A binder at this site had to cover a few greasy side chains set among charged and polar ones, and burying a charge without giving it a partner is costly. The target was a bacterial GCN5-related N-acetyltransferase, possibly just one domain of it, and the binder was a 92-residue helical minibinder. Every structure and binding outcome here was predicted by computation, and none was measured.

Target sequence: MSNLRKLKIGDEDQLKPLFKILTGKEITIDTGSLVVDPNSICLILENTENDIIGFGALIIHKVPTKGEVARIEDVVIAENYQGKGFGKQIMEELINIAKEKNISQINLTSSPMRTAARKLYEKLGFIKGDTDVFYLKL

Starting binder: QEKINPDTISPEQFAAALLNNPEQVAAVLLEIAKGPNPSEARKRAFPGVERFVEYYQERARRGDPEAQEKLELFARYYREARRKAEEEAARQ

Structure prediction before any mutation:
């Protein structure tokens, strides 16, 4: 049994292990800025004991040629809860929130080696794009 | 002067404290940011601060620029509280 809610201040210590799964590093996030930002929808998945077992974010931004669009970022599930449909649960709620806000397009990126995640995205209706992503470290 | 209780303080009182009692606000937010031992951290909800955030988010959604300013000030104080909490943890 699980429960979805929004990110709150005070969640930070429980999130460190999740973000280590995602990044390989101990990451400190700016929780205060995120919880007050209407364009950063951060969801927390809890088990029945109120332990944080999952995270995912919907980041809304403006593109001059497209209007308001969103990205899904940082979806991660605790290791002993993986493979049980919790990633799908987070993704479905983020998509529902985007629909409620009349966002017309959601983007995400995924490594080719993440075959299970990519199958989920296709099942949810995502279509692989035909453009490349370029990164510049500053 | 008046002590901040993060469980019972009203949204308006907390907003006033952000401006008028910055040392007390910083102390309260540092306590939240430290995340005490796991059993205590999991039980504590900080409902007065949560109500402050919810209250001013609703007003900001309706276009109140003063509400947005209060939320941004809160975010700055909490960022500093997190920085101090991380520094204290690193020294231990």
């Amino acid at each position: 049994m699980s429960n979805l809610r929004k990110l709150k201040i005070g969640d930070e210590d429980q999130l460190k292990p999740l973000f280590k799964i995602l990044t390989g590093k101990e990451i400190t996030i700016d929780t205060g800025s995120l919880v007050v930002d209407p364009n950063s929808i951060c969801l927390i998945l809890e088990n029945t004991e109120n332990d944080i077992i999952g995270f995912g974010a919907l980041i809304i931004h403006k593109v001059p040629t497209k209007g308001e669009v969103a990205r899904i970022e940082d979806v991660v599930i605790a290791e002993n809860y993986q493979g049980k449909g919790f990633g799908k649960q987070i993704m479905e709620e983020l998509i529902n929130i985007a629909k409620e806000k009349n966002i017309s397009q959601i983007n995400l990126t995924s490594s080719p080696m993440r075959t299970a995640a990519r199958k989920l995205y296709e099942k949810l209706g995502f279509i692989k794009g035909d453009t490349d992503v370029f990164y510049l470290k500053l | 002067q008046e002590k901040i209780n993060p469980d019972t303080i009203s949204p308006e009182q907390f907003a006033a404290a952000l401006l008028n009692n910055p040392e007390q606000v910083a102390a309260v937010l540092l306590e939240i940011a430290k995340g005490p031992n796991p059993s205590e951290a999991r039980k504590r909800a900080f409902p007065g601060v949560e109500r402050f955030v919810e209250y001013y988010q609703e007003r900001a959604r309706r276009g109140d620029p003063e509400a947005q300013e209060k939320l941004e000030l809160f975010a700055r104080y909490y960022r500093e509280a997190r920085r101090k909490a991380e520094e204290e943890a690193a020294r231990q």

In the starting model, the binder's I32, L71, F74 and Y78 covered the target's I9 and V36. Around them, binder E50, R79 and E86 formed salt bridges with target K8, D30 and K16, respectively. Each design was built on the best one so far and compared with it. That reference was initially the starting binder.

Consider G to A at position 35 with E to I at position 86. Predicted affinity was about unchanged, and the reference stayed. Either loop residue at 35 only grazed the target's D13. Isoleucine at 86, on helix 4, gave up the salt bridge to target K16, while binder Q57 gained contacts with target D37 and P38. The bridge seemed dispensable, though those gains may have masked a cost.

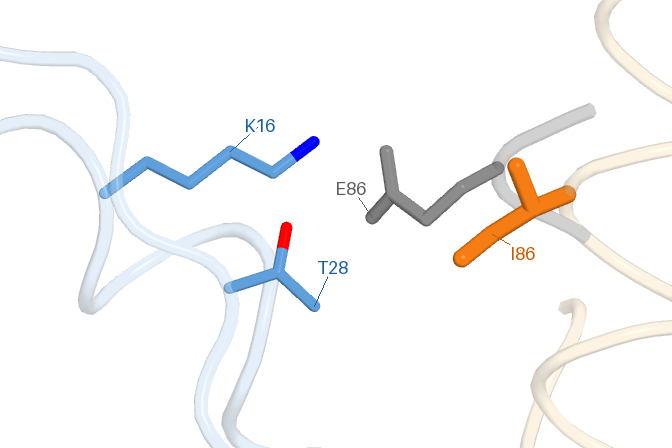
E to I at binder position 86 near target K16 and T28, with the old side chain gray, the new one orange and target residues blue. Throughout, dashed lines are the polar contacts of just the one model drawn; the text counts only contacts that most of the models share.

The design with L to Y at position 71 and E to D at position 86 was predicted to be far less able to bind. No reliable complex emerged. On helix 4, L71 had rested against the target's V36, and E86 had reached target K16. Since losing that bridge had just been tolerated, I suspected the larger, more polar tyrosine.

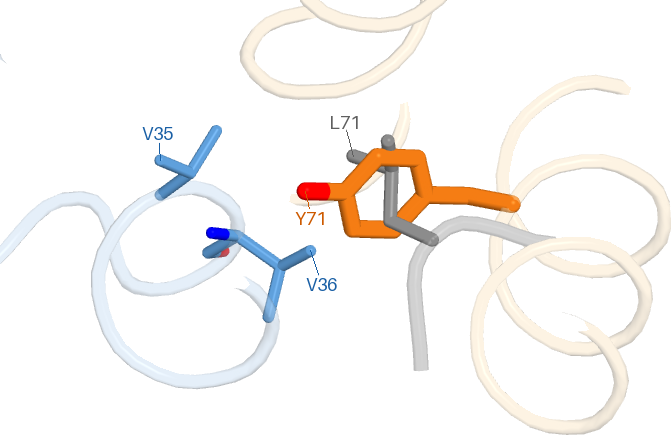
L to Y at binder position 71, with target V35 and V36.

Swapping V to I at position 49 and Q to I at position 57, both on helix 3, favored binding in the model. The extra carbon at 49 turned a glancing touch on the target's I9 into real packing. At 57, a hydrogen bond to the backbone of target V35 gave way to packing against V36, D37 and P38, and binder R61 also met P38. Broader nonpolar burial plausibly explained the gain, which came despite E86 losing its salt bridge. This design became the reference.

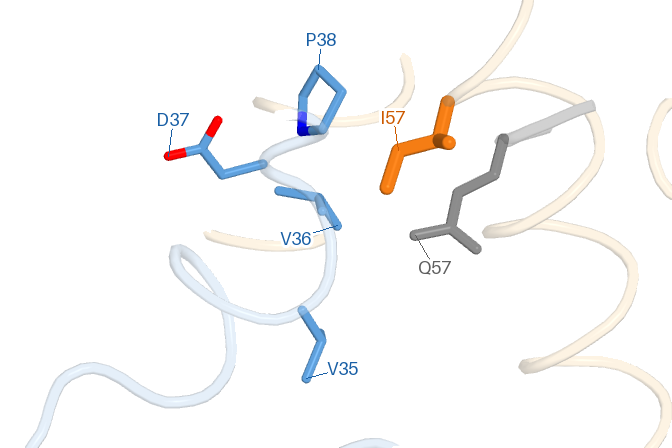
Q to I at binder position 57, with target V35, V36, D37 and P38.

Take F to T at position 46, Y to S at position 78 and E to R at position 86. Predicted affinity fell sharply, and the binder could not be placed with confidence. Loop residue F46 and helix 4's Y78 had both leaned on the target's I9, and Y78 had also hydrogen-bonded to target E12 and the G10 backbone. E86 had merely brushed target T28. Removing both rings probably left I9 poorly covered.

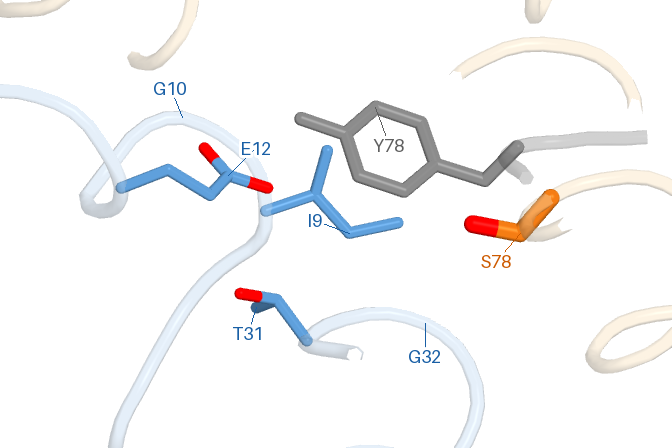
Y to S at binder position 78, with target I9, G10, E12, T31 and G32.

The variant with F to Y at position 74 and R to K at position 82 was expected to bind far less well. It, too, lacked a credible docked structure. Both swaps lay on helix 4 and looked conservative. F74, however, had spanned the target's I9 and V36, where a hydroxyl might be buried unpaired. R82 had salt-bridged target E12 while hydrogen-bonding to the I29 backbone, a double duty harder for lysine than for a guanidinium group.

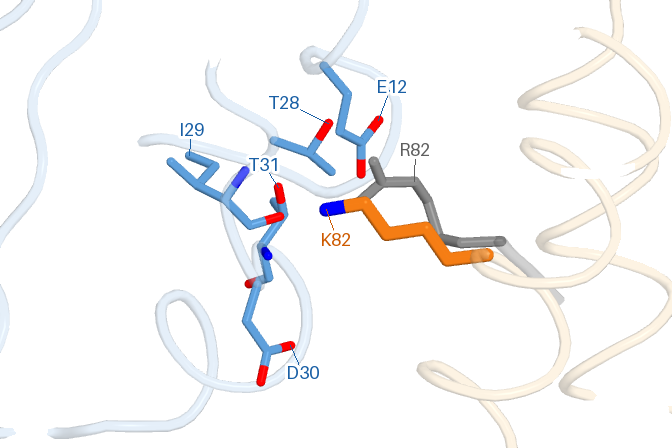
R to K at binder position 82, with the variant laid onto the earlier pose beside target E12, T28, I29, D30 and T31.

In the loop before helix 3, R to K at position 42 and A to S at position 45 improved predicted binding. Neither residue at 42 held a lasting contact, and the new serine only skimmed the target's K8. Nearby, binder R44 gained a backbone hydrogen bond to K8, and V53 settled against target V35, although the R61 packing and Y78's bond to target G10 went. The benefit may have come indirectly, through the loop's shape. Both swaps entered the reference.

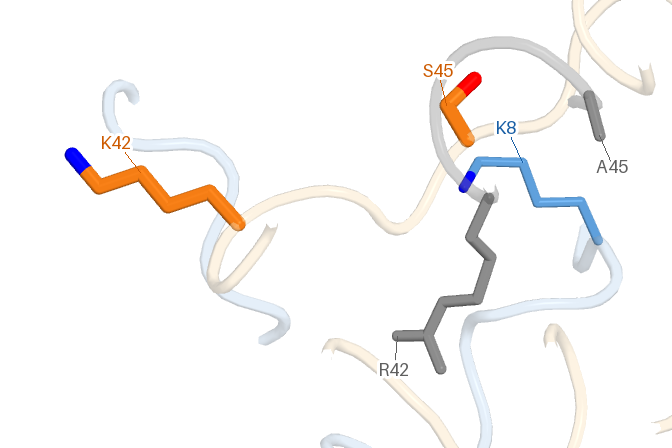
A to S at binder position 45 and R to K at position 42, with the old binder laid onto the new pose near target K8.

Now consider A to P at position 41, V to I at position 53 and E to R at position 69. Predicted affinity rose, and this became the reference. Only 53, on helix 3, touched the target, lying against V35 and V36 both before and after. Binder A75 newly met target S33. Isoleucine may have filled the space better and proline may have stiffened the loop, but the contacts could not apportion the credit.

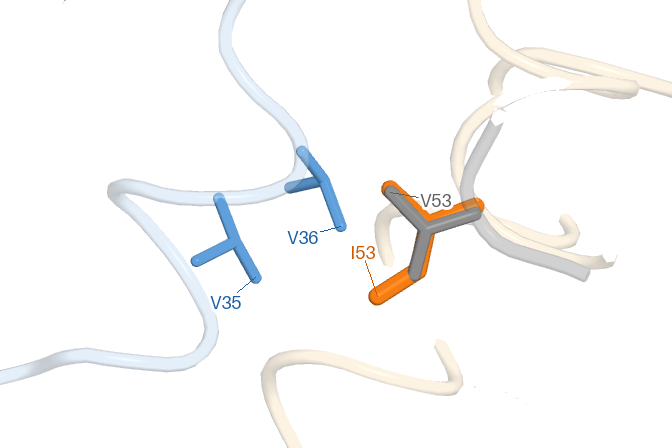
V to I at binder position 53, with target V35 and V36.

The design carrying R to E at positions 44 and 82 was predicted to be much less able to bind. Position 44 kept its backbone bond to the target's K8 and hydrogen-bonded to Q14, but lost a salt bridge to D13. Position 82 lost its bridge to target E12 and its hydrogen bonds to I29 and T31, leaving a carboxylate near E12 and D30. Repulsion on this acidic surface was the natural reading.

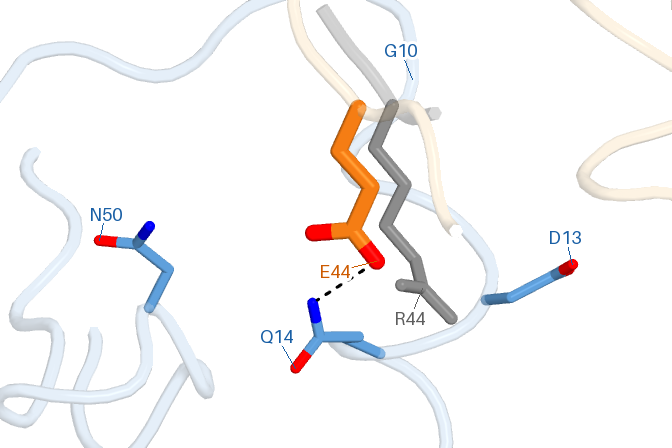
R to E at binder position 44, with target G10, D13, Q14 and N50.

Reverting I to V at position 53 and I to Q at position 57 had a roughly neutral influence on modelled binding, so the reference stood. Valine made only faint contact with the target's V35, while glutamine traded packing on target V36 for its old hydrogen bond to the V35 backbone. Neither isoleucine looked essential, which hinted that position 49 had mattered in the earlier gain.

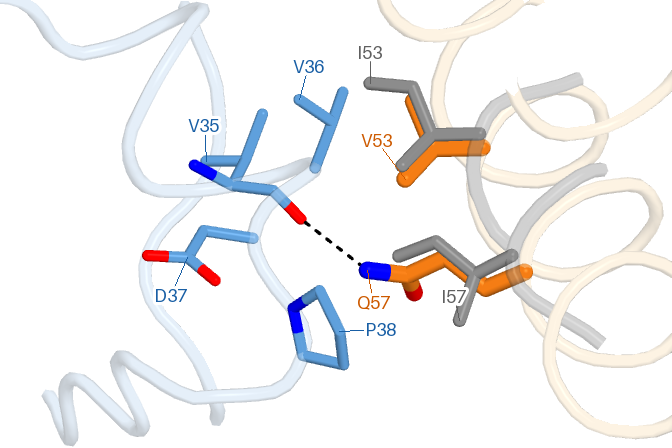
I to Q at binder position 57 and I to V at position 53, with target V35, V36, D37 and P38.

With R to L at position 44 and F to N at position 46, predicted affinity was lowered. Leucine preserved the backbone bond to the target's K8, but lay against target N50 instead of engaging D13 and Q14. Asparagine touched target I9 lightly, much as phenylalanine now did. The missing salt bridge was the clearest change, though losing the ring could also have unsettled the loop.

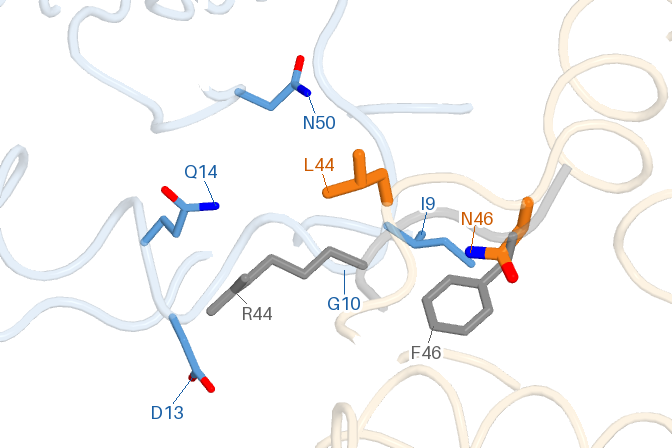
R to L at binder position 44 and F to N at position 46, with target I9, G10, D13, Q14 and N50.

The variant combining I to R at position 49, Y to W at position 78 and R to D at position 82 was expected to bind far more weakly. No trustworthy pose was found. Judging from the reference, it put a charge against the target's I9, replaced the tyrosine bonded to target E12 with a bulkier ring, and set an acid beside that same glutamate. Any of these might have sufficed.

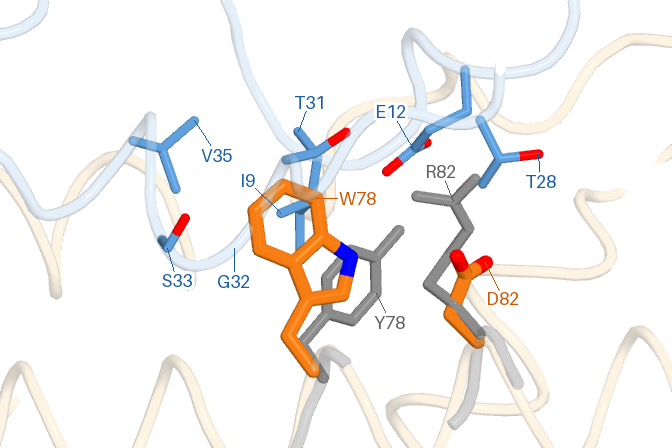
Y to W at binder position 78 and R to D at position 82, with the variant laid onto the earlier pose beside target I9, E12, T28, T31, G32, S33 and V35.

Swapping K to R at position 34, on helix 2, and Q to K at position 68, on helix 4, made little difference to predicted binding. Neither position engaged the target before or after. Binder A75 slipped away from target S33 without evident cost, suggesting that this contact was minor. The reference was retained.

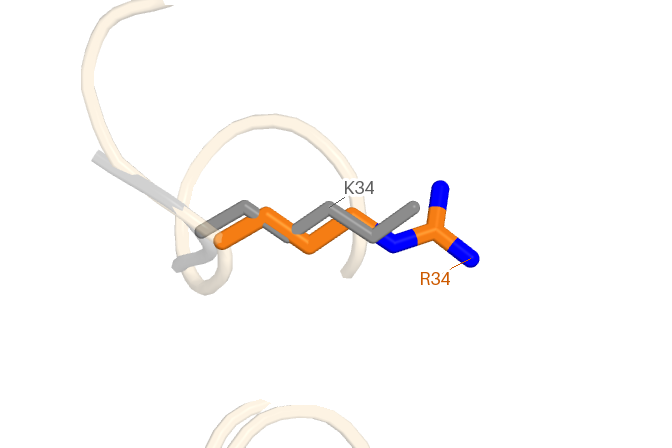
K to R at binder position 34, with no target residue near enough to draw.

Consider K to L at position 42 with E to Q at position 50. Computed affinity dropped steeply, and the model offered no dependable arrangement. K42 had made no persistent contact, while E50, on helix 3, had lain against the target's K8. Neutralizing it may have removed a useful attraction, or leucine may have disturbed the loop. The contacts did not explain so large an effect.

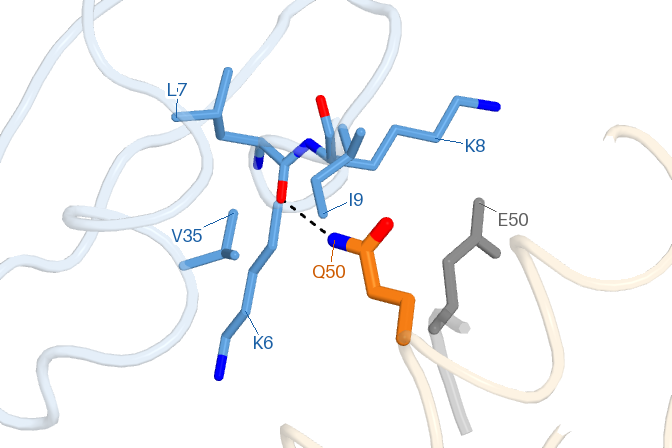
E to Q at binder position 50, with target K6, L7, K8, I9 and V35.

The design with A to L at position 15 and I to V at position 53 was predicted to bind less well. Position 15, on helix 1, stayed clear of the target, and valine again loosened the packing against target V35 and V36. That valine had been tolerated alongside Q57, so either its cost depended on its neighbor or the larger leucine strained the binder's fold.

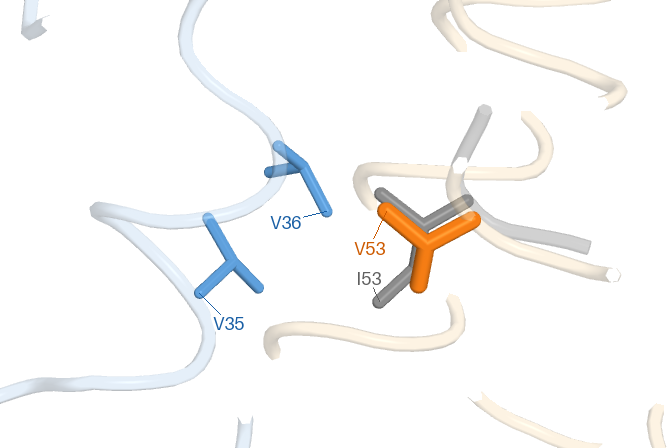
I to V at binder position 53, with target V35 and V36.

Together, Q to E at position 13, F to R at position 46 and K to R at position 84 disfavored binding in the model. Positions 13 and 84 remained out of contact. Arginine at 46 lost the light touch on the target's I9 and G10, and binder R44 let go of target D13 and Q14. Gains elsewhere, including a bridge from binder E50 to target K8, did not compensate. Perhaps F46 had helped position R44.

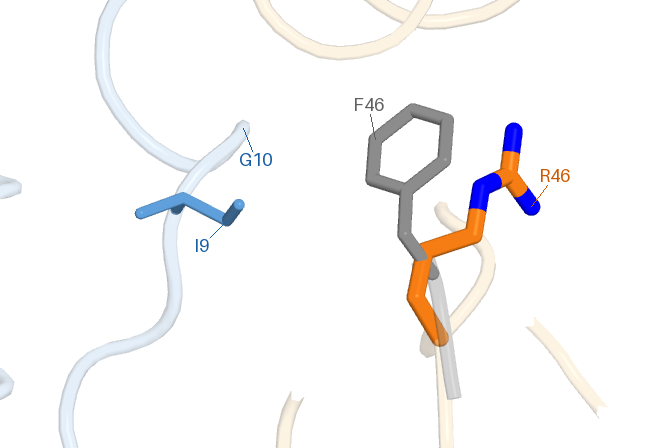
F to R at binder position 46, with target I9 and G10.

Take F to V at position 46, R to Y at position 79 and E to H at position 86. Predicted affinity was greatly reduced. Valine did pack against the target's I9, but tyrosine at 79, on helix 4, could not keep the salt bridge to target D30, and histidine lost a hydrogen bond to target T28. Binder R44 again parted from target D13. Closer nonpolar contact apparently could not repay these polar losses.

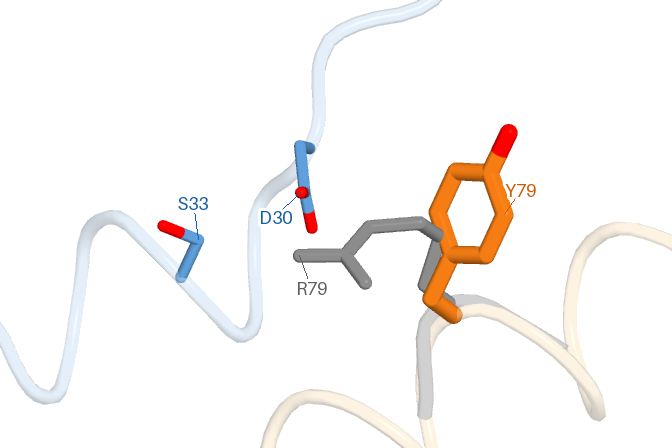
R to Y at binder position 79, with target D30 and S33.

The variant with S to V at position 45, R to H at position 79 and E to M at position 86 was expected to be far less able to bind. Histidine, shorter than arginine and mostly neutral, scarcely reached the target's D30. Methionine replaced the hydrogen bond to target T28 with packing. Valine lost touch with target K8, as did the backbone of binder R44. The broken D30 bridge was again a suspect, though not the only one.

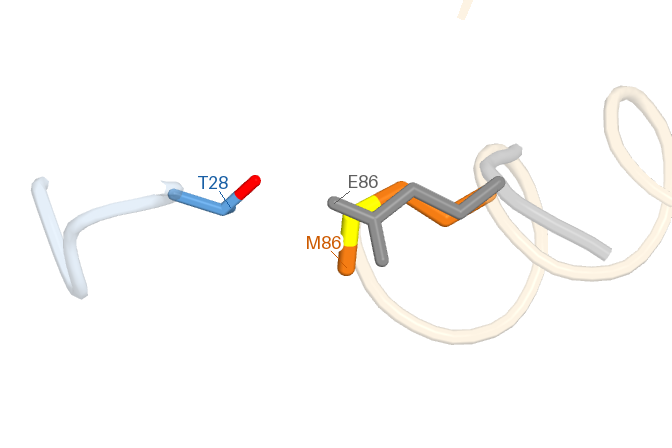
E to M at binder position 86, with target T28.

Swapping I to V at position 49, Y to H at position 78 and R to M at position 79 strongly disfavored predicted binding. The complex could not be modelled with confidence. Valine at 49 had been workable in the starting binder, so I suspected helix 4. Histidine offered less reach toward the target's I9 and E12, and methionine had no charge for target D30.

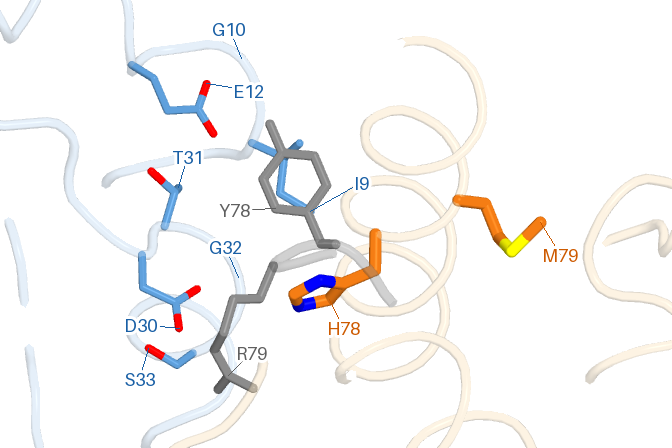
Y to H at binder position 78 and R to M at position 79, with target I9, G10, E12, D30, T31, G32 and S33.

The best design was therefore the one that introduced P41, I53 and R69, carrying forward I49, I57, K42 and S45. It was predicted to bind far better than the start, with a confidently modelled interface.

Final binder: QEKINPDTISPEQFAAALLNNPEQVAAVLLEIAKGPNPSEPKKRSFPGIERFIEYYIERARRGDPEAQRKLELFARYYREARRKAEEEAARQ

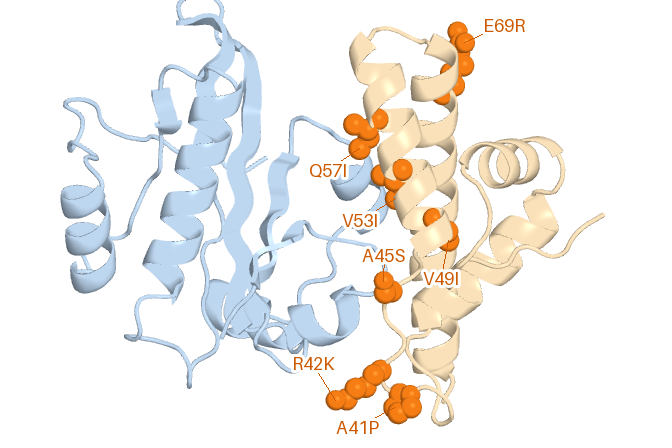
The whole final complex, with the target pale blue, the binder pale orange and side chains that differ from the start as orange spheres.

The predictions favored a nonpolar center edged with arginines. Binder I32, I49, F74 and Y78 covered the target's I9, while I53, I57, L71 and F74 covered its V35 and V36 patch, with some latitude at 53 and 57. At the edge, binder R44, R79 and R82 paired with target D13, D30 and E12, respectively, and Y78 also hydrogen-bonded to E12. The models further favored keeping F46 in the loop and E50 beside target K8.

The changes to avoid were acids facing the target's carboxylates, loss of those arginines, any of the replacements tried for Y78, and tyrosine or a charge in the nonpolar center. Because swaps always came in groups, these were inferences, firmest at binder positions 78, 79 and 82, where every replacement belonged to a design predicted to bind far worse.